Q: The target is a bacterial XRE family transcriptional regulator, and the binder is an antibody Fv.

Target sequence: MPSKPKPLQEIVAENVRRERTSLGISQEEFAARCGYHRTYIGAIERAERNITLSTLEALAAALKLDIKELLVRHD

Starting design: VH: QVQLQESGPGLVKPSQTLSLTCTVSGYSITGLGAWNWIRQHPGKGLEWIGYILSVGYTSYNPSLKSRVTISRDTSKNQFSLKLSSVTAADTAVYYCARSTYGTSYWGQGTLVTVSS VL: DVVMTQSPLSLPVTLGQPASISCRSSQSLLRKGGNRFLEWFQQRPGQSPRLLIYGASKRASGVPDRFSGSGSGTDFTLKISRVEAEDVGVYYCYQRARQQETFGQGTKLEIK

Structure prediction before any mutation:
Amino acid sequence: MPSKPKPLQEIVAENVRRERTSLGISQEEFAARCGYHRTYIGAIERAERNITLSTLEALAAALKLDIKELLVRHD
Amino acid sequence: QVQLQESGPGLVKPSQTLSLTCTVSGYSITGLGAWNWIRQHPGKGLEWIGYILSVGYTSYNPSLKSRVTISRDTSKNQFSLKLSSVTAADTAVYYCARSTYGTSYWGQGTLVTVSS
Amino acid sequence: DVVMTQSPLSLPVTLGQPASISCRSSQSLLRKGGNRFLEWFQQRPGQSPRLLIYGASKRASGVPDRFSGSGSGTDFTLKISRVEAEDVGVYYCYQRARQQETFGQGTKLEIK
Repeated sequence: MPSKPKPLQEIVAENVRRERTSLGISQEEFAARCGYHRTYIGAIERAERNITLSTLEALAAALKLDIKELLVRHD
Repeated sequence: QVQLQESGPGLVKPSQTLSLTCTVSGYSITGLGAWNWIRQHPGKGLEWIGYILSVGYTSYNPSLKSRVTISRDTSKNQFSLKLSSVTAADTAVYYCARSTYGTSYWGQGTLVTVSS
Repeated sequence: DVVMTQSPLSLPVTLGQPASISCRSSQSLLRKGGNRFLEWFQQRPGQSPRLLIYGASKRASGVPDRFSGSGSGTDFTLKISRVEAEDVGVYYCYQRARQQETFGQGTKLEIK
């Protein structure tokens, strides 16, 4: 097993994707809820972006979550 | 500290458009949250109508979607409801509300009667 | 569509006794990640609704600890450990787990 924890970027990506799919919406719909372009959402969910705290707040609000829920590890 | 107040005509004729405004004080409607309209028929329960998000995205109750428009005027810190083609079945107390995860602030409600 | 079904619809209770209200959703409200999007509202006579419980079990600010919520998936319960006169009103469960948000029918709590 890897001894190194996942980067926060990957944790956020996994949490965002999981919560978006659980809400039952596409990346396009989620982008509209956040006010972002869908390609930006795609990049976030692939862990290709180091996002700002403001972006993290917008993602959490669009998912109807407390911001801390996007930072929690889930195995 | 966040206060919401509904305003608009209390009487609307059948087939016309019901139009209400929620005036918000103590917080900007461009801030995070969902800005909701909810109604309650006389002697009955609550029905969610829809919301507008801080970025302008709207979501509506499917049973009302063809007749509902929710909009905002950020310069006046207001958001509004229009419900077209009303009938007596649309008589209700209408509430506006801000919701976030774990908080909910409601206006006092305004009765709208649909009658000839 | 997610239908929220409350039981009972009318709940007469003796002051100081416990009360329990059930809410069942037609679909699971449990999203992966452990979050639950079930809320309880209280509407006292002549007043606007007030948030009591969010996340199925977390008390909103200012809500007395005699109110508690529990449940997961499709079955949820609101409990009042000792009913006080100020608890009279209608209680609604509410789901916000889907794009459509839905209230239950309401449960009217009255003092016997």

How does the antibody sit?

A: All structures and binding changes here are computed, not measured, with each variant judged by its predicted interface against the template, the best design so far. Antibody residues are marked HC (heavy chain) or LC (light chain) and numbered sequentially along each; unmarked residues are the target's.

From CDR-H2, HC Y51 and HC L53 meet R33, HC Y57 hydrogen-bonds to E29, and HC V55 rests against C34 and G35. HC Y101 in CDR-H3 covers the target loop at L65 and D66. CDR-L1 lies along the helix bearing R18, E19 and S22, while CDR-L3 holds K64 through backbone hydrogen bonds from LC R96 and LC R98 and a salt bridge from LC E101.

Q: What does LC R31D/K32P do?

A: It is strongly disfavored by the calculation. LC R31 forms a salt bridge with E19, and LC K32 leans on R18. Aspartate would face E19 with a like charge, and proline restricts the loop's backbone. Either could explain why the variant has no reliable placement.

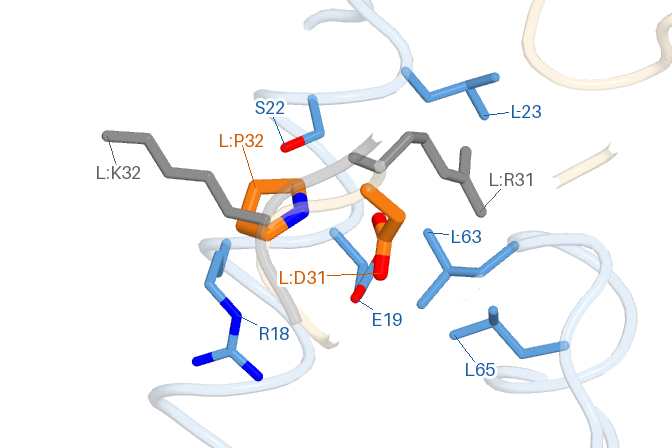
LC R31D/K32P laid onto the template's pose near target R18, E19 and S22, with old side chains gray, new ones orange and target residues blue. Each close-up shows one of several predicted models, with close polar atoms joined by dashes; the text counts only contacts that most of the models share.

Q: And LC G33Y/Q99D?

A: That pair is computed to be unfavorable. The tyrosine reaches R18 and H74, and the aspartate trades contact with I25 for a salt bridge to R33. However, HC Y51 and HC L53 both lose R33, so the new bridge may come at the expense of existing contacts.

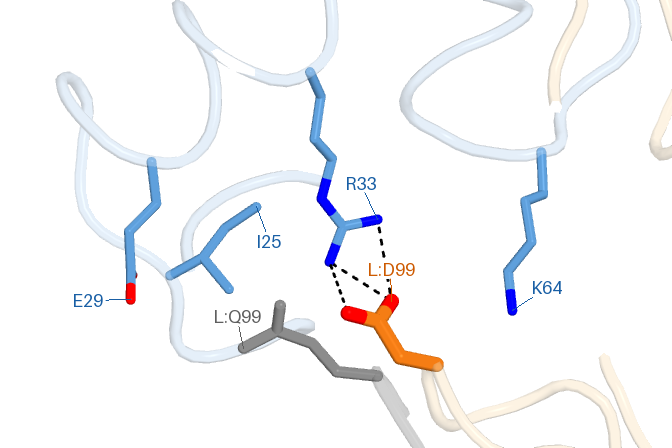
LC Q99D with target I25, E29, R33 and K64.

Q: How does HC Y101A/LC R31K/LC K58R fare?

A: It is predicted to be highly deleterious, and the docking becomes uncertain. Alanine removes the ring covering L65 and D66. The other swaps keep their charges but alter their reach, LC R31K beside E19 and LC K58R, in CDR-L2, near E69. Their shares of the loss cannot be separated.

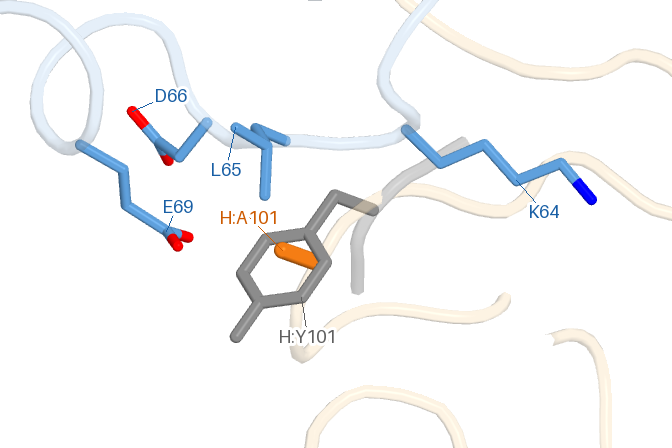
HC Y101A with target K64, L65, D66 and E69.

Q: What about HC L53F/LC A97Y?

A: The calculation strongly disfavors it. HC L53 sits against R33, and LC A97 just grazes L23. Both become larger aromatic residues, so crowding is plausible, but there is no trustworthy pose to check.

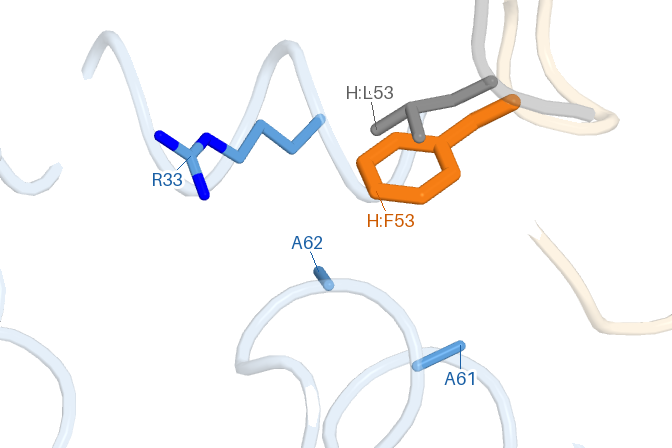
HC L53F with target R33, A61 and A62.

Q: What comes of HC Y101I/LC K58P?

A: It is predicted to be beneficial and becomes the template. Isoleucine keeps the tyrosine's contacts with L65 and D66, so an aliphatic side chain can serve here. Proline gives up the lysine's marginal contact with E69 and makes no lasting one of its own. The contacts do not explain the gain.

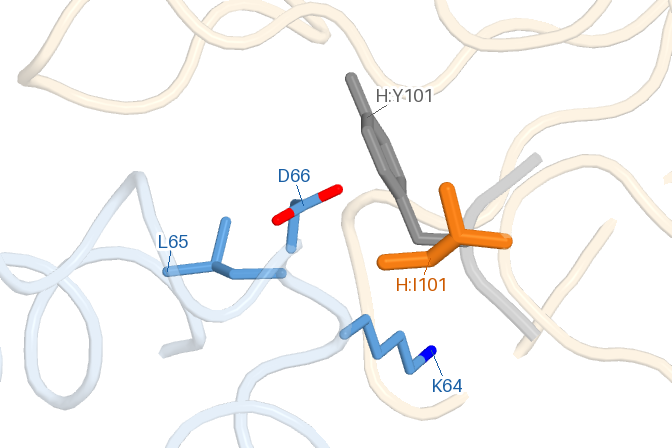
HC Y101I with target K64, L65 and D66.

Q: And HC V55T/HC I101Y/LC N35K?

A: This is favored by the calculation and becomes the template, retaining LC P58 and restoring HC Y101 against L65. Threonine is shaped like valine but has a hydroxyl: it stays against C34, reaches A58 and hydrogen-bonds to the R33 backbone. Where LC N35 only brushes L65 and E69, the longer lysine lies along them, forms a salt bridge with E69 and makes a backbone hydrogen bond to E19.

The pose also shifts. HC L32 in CDR-H1 gains A60 and D66, HC Y51 moves from R33 to K64, HC L53 loosens from R33, and LC K32 leaves R18. The new polar contacts probably help, though no swap is tested alone.

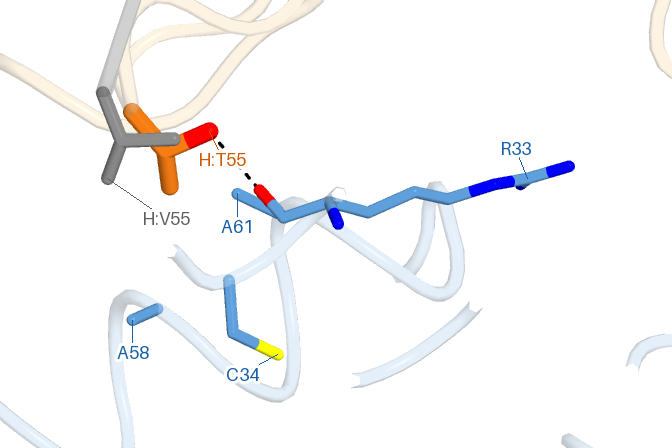
HC V55T, with the old binder laid onto the new pose, beside target R33, C34 and A58.

Q: What happens with HC L32I/LC K35S/LC E101R?

A: It is computed to be very unfavorable, with no dependable pose. Serine cannot replace the lysine's salt bridge to E69, and arginine puts a positive charge where LC E101 pairs with K64. Isoleucine also reshapes the side chain resting on A60 and A61. Any of these could contribute.

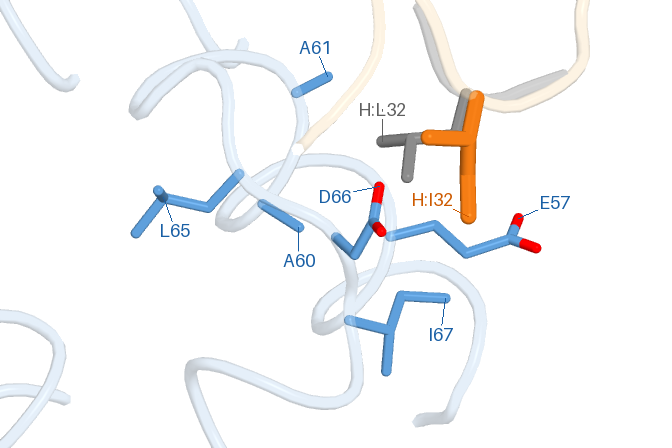
HC L32I laid onto the template's pose near target A60, A61 and D66.

Q: How about HC Y101R/LC F37H?

A: The calculation disfavors it. Arginine keeps L65 and adds salt bridges to E19 and E69. Histidine hydrogen-bonds to S22 but gives up the phenylalanine's contacts with K64 and L65. CDR-L1 also loses its backbone hydrogen bonds from LC G33 to R18 and from LC K35 to E19. The added polar contacts apparently do not repay these losses.

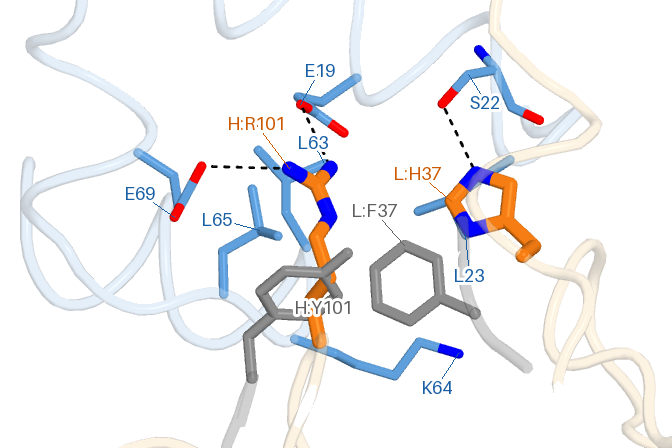
LC F37H and HC Y101R with target E19, S22, K64, L65 and E69.

Q: And LC R96Q/A97W?

A: The predicted effect is severely deleterious, and the antibody finds no convincing position. LC R96 lies against K64 and makes a backbone hydrogen bond to it. Glutamine could keep that bond in principle, but a bulky tryptophan next door, near L23, may distort the loop. That would fit the earlier variant containing LC A97Y.

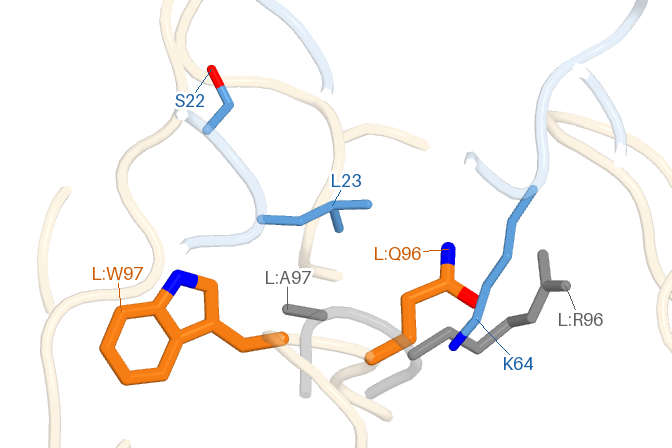
LC R96Q/A97W with target S22, L23 and K64.

Q: What does HC Y51N/LC G33S/LC G34V give?

A: A variant the calculation heavily disfavors. The short asparagine loses K64, serine drops the backbone hydrogen bond to R18, and valine finds no stable partner. Contacts from HC L32 and HC T55 also thin out. Glycines allow backbone shapes that other residues resist, which may matter in this stretch of CDR-L1.

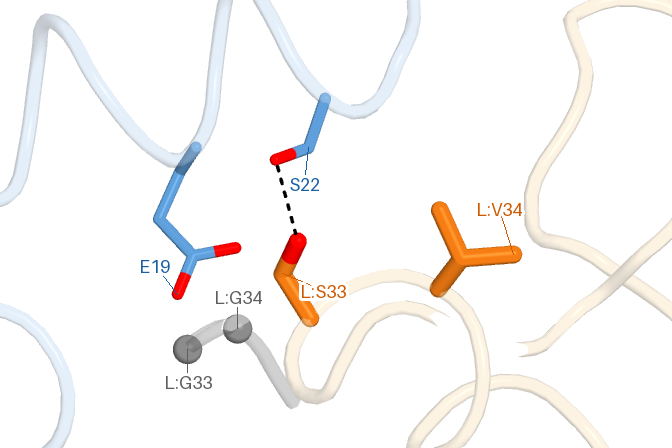
LC G33S/G34V, with the old binder laid onto the new pose, near target E19 and S22.

Q: What about HC L32I/LC R96H?

A: It is computed to be highly unfavorable. Isoleucine, which branches nearer the backbone than leucine, touches I67 instead of A60, A61 and D66. Histidine only skims K64, without the backbone hydrogen bond, and CDR-L1 loses its backbone bonds to R18 and E19. The effects seem to spread well beyond the swapped positions.

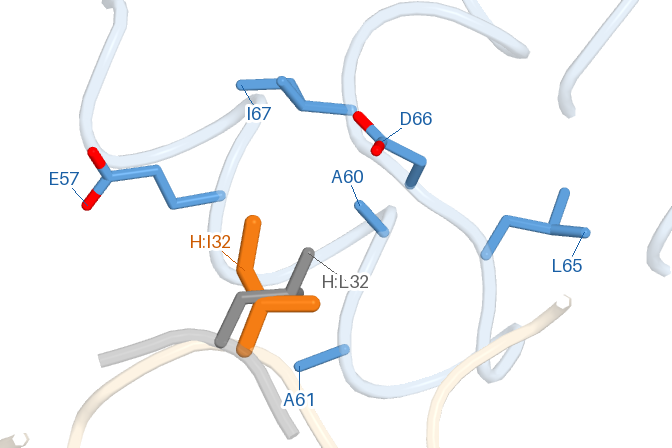
HC L32I with target A60, A61, D66 and I67.

Q: How does HC T55S/HC Y101D/LC R31S do?

A: It is predicted to be strongly deleterious. HC S55 keeps the bond to the R33 backbone but, lacking a methyl group, loses A58. HC D101 gives up L65 and brings a negative charge close to E69, probably a repulsive pairing. LC S31 hydrogen-bonds to E19 instead of resting on S22 and G24, and the CDR-L1 backbone bonds to R18 and E19 disappear.

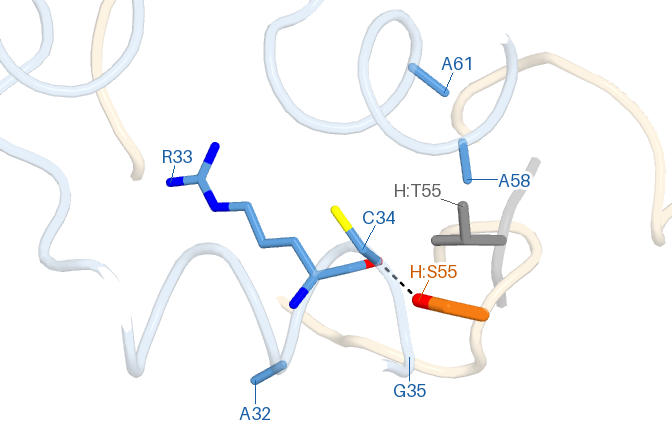
HC T55S with target R33, C34 and A58.

Q: And HC L32W/Y57Q?

A: This pair is sharply disfavored by the calculation, leaving the pose unresolved. Tryptophan may be too large for the leucine's place against A60 and A61. Glutamine can hydrogen-bond, but lacks the ring that lies over A32 and R33 while presenting a hydroxyl to E29.

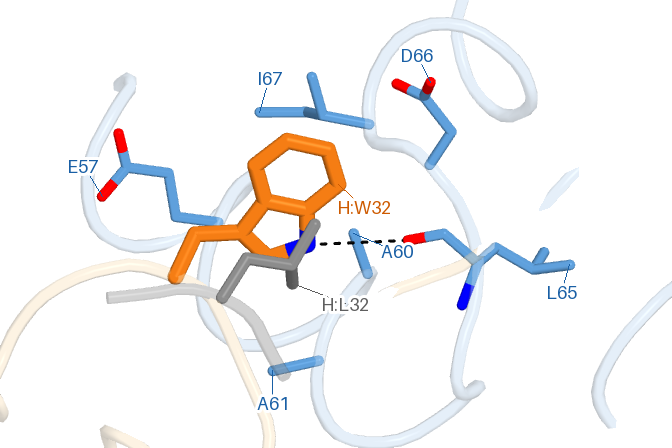
HC L32W with target A60, A61 and D66.

Q: What comes of HC Y101L/LC R31Y/LC K35T?

A: It is computed to be very unfavorable. Leucine still covers L65, and the new tyrosine keeps S22 and G24 while adding L23. Threonine, however, retains none of the lysine's contacts with E19, L65 and E69. That looks the likeliest cost, along with the lost LC G33 bond to R18, and a new salt bridge from LC R36 to E19 does not compensate.

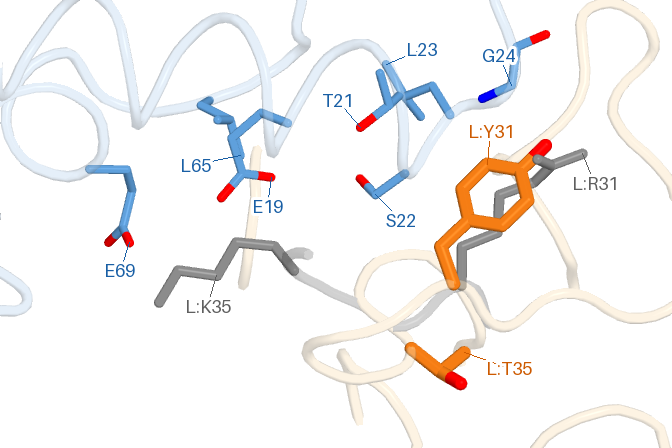
LC R31Y/K35T with target E19, S22, L23, L65 and E69.

Q: How about HC L53Q/HC T100A/LC F37I?

A: The calculation strongly disfavors it and yields no credible pose. HC L53 and HC T100 have only glancing contacts, near R33 and D66 respectively, whereas LC F37 spans L23, K64 and L65. Losing that broad ring is a plausible cause, though it is not isolated.

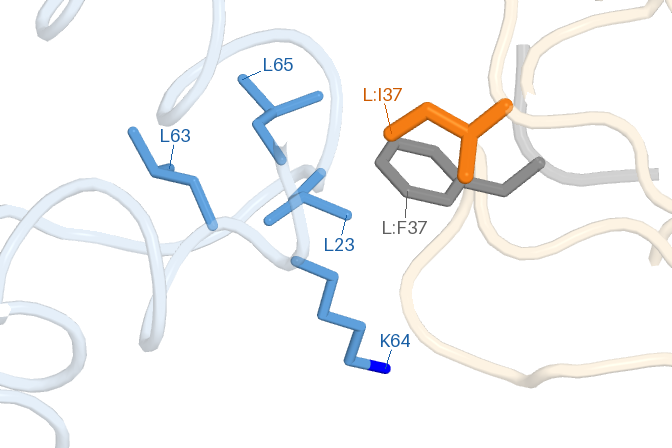
LC F37I with target L23, K64 and L65.

Q: What happens with HC L53V/Y57W?

A: It is predicted to be highly deleterious. Valine shortens a side chain already at the fringe of R33, A61 and A62. Tryptophan stays aromatic but lacks the hydroxyl that HC Y57 offers E29. With the docking uncertain, that explanation remains tentative.

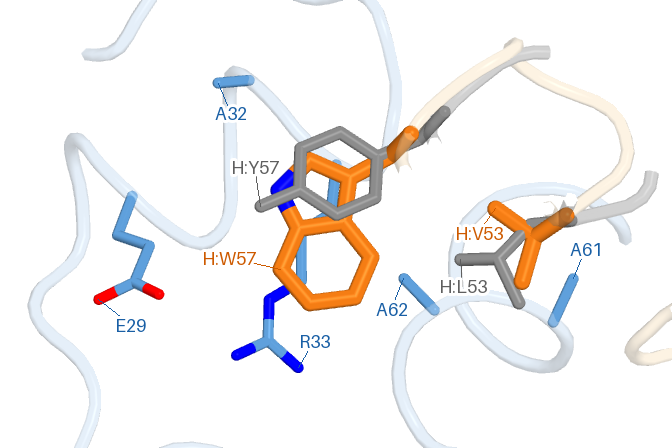
HC L53V/Y57W with target E29, A32, R33 and A61.

Q: And HC L53Q/LC K35Y/LC R98W?

A: It is computed to be unfavorable. Glutamine gains a hydrogen bond to the A61 backbone, and tryptophan preserves the backbone bond to K64. Tyrosine covers E19, L65 and E69 and hydrogen-bonds to E69 and H74, but lacks the lysine's salt bridge and backbone bond. Although LC R31 pairs with E19, the LC G33 bond to R18 is lost. Filling the lysine's space may not be enough without its charge.

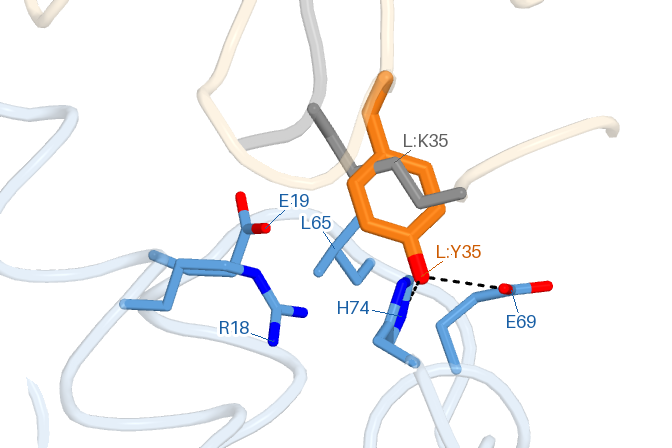
LC K35Y with target E19, L65, E69 and H74.

Q: Which design comes out best overall?

A: The template carrying HC V55T/LC N35K/LC K58P. It is strongly favored over the start by the calculation, and its interface is predicted with confidence.

Final design: VH: QVQLQESGPGLVKPSQTLSLTCTVSGYSITGLGAWNWIRQHPGKGLEWIGYILSTGYTSYNPSLKSRVTISRDTSKNQFSLKLSSVTAADTAVYYCARSTYGTSYWGQGTLVTVSS VL: DVVMTQSPLSLPVTLGQPASISCRSSQSLLRKGGKRFLEWFQQRPGQSPRLLIYGASPRASGVPDRFSGSGSGTDFTLKISRVEAEDVGVYYCYQRARQQETFGQGTKLEIK

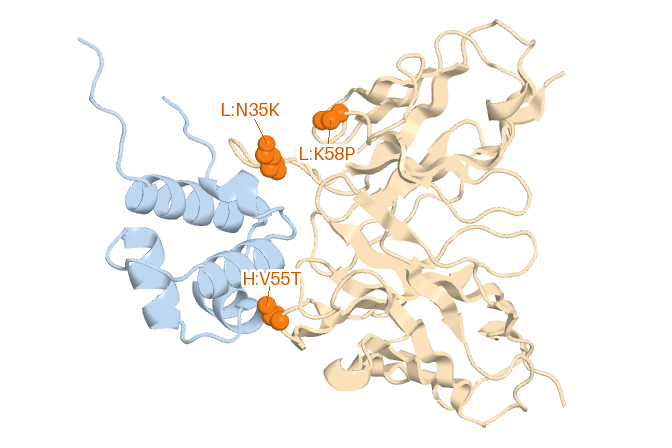
The whole final complex, with the target pale blue, the binder pale orange and side chains that differ from the start as orange spheres.

Q: What does this target want from a binder?

A: The predictions favor a close fit around its K64–L65 loop and the neighboring helices, though the swaps come in groups, so individual preferences are inferred. K64 is held by LC E101 and the backbone bonds of LC R96 and LC R98. L65 suits hydrophobic cover from LC F37 and HC Y101, where isoleucine is also tolerated. The acidic E19 and E69 suit a long, positive side chain at LC 35, beside flexible glycines at LC 33 and LC 34.

Elsewhere, the predictions favor leucine at HC 32 against A60 and A61, a small hydroxyl-bearing threonine at HC 55 by the R33 backbone, and tyrosines at HC 51 and HC 57 for K64 and E29. They argue against acids facing E19 or E69, a positive charge at LC 101, bulky rings at LC 97 or HC 32, and new polar contacts that displace the backbone hydrogen bonds of CDR-L1.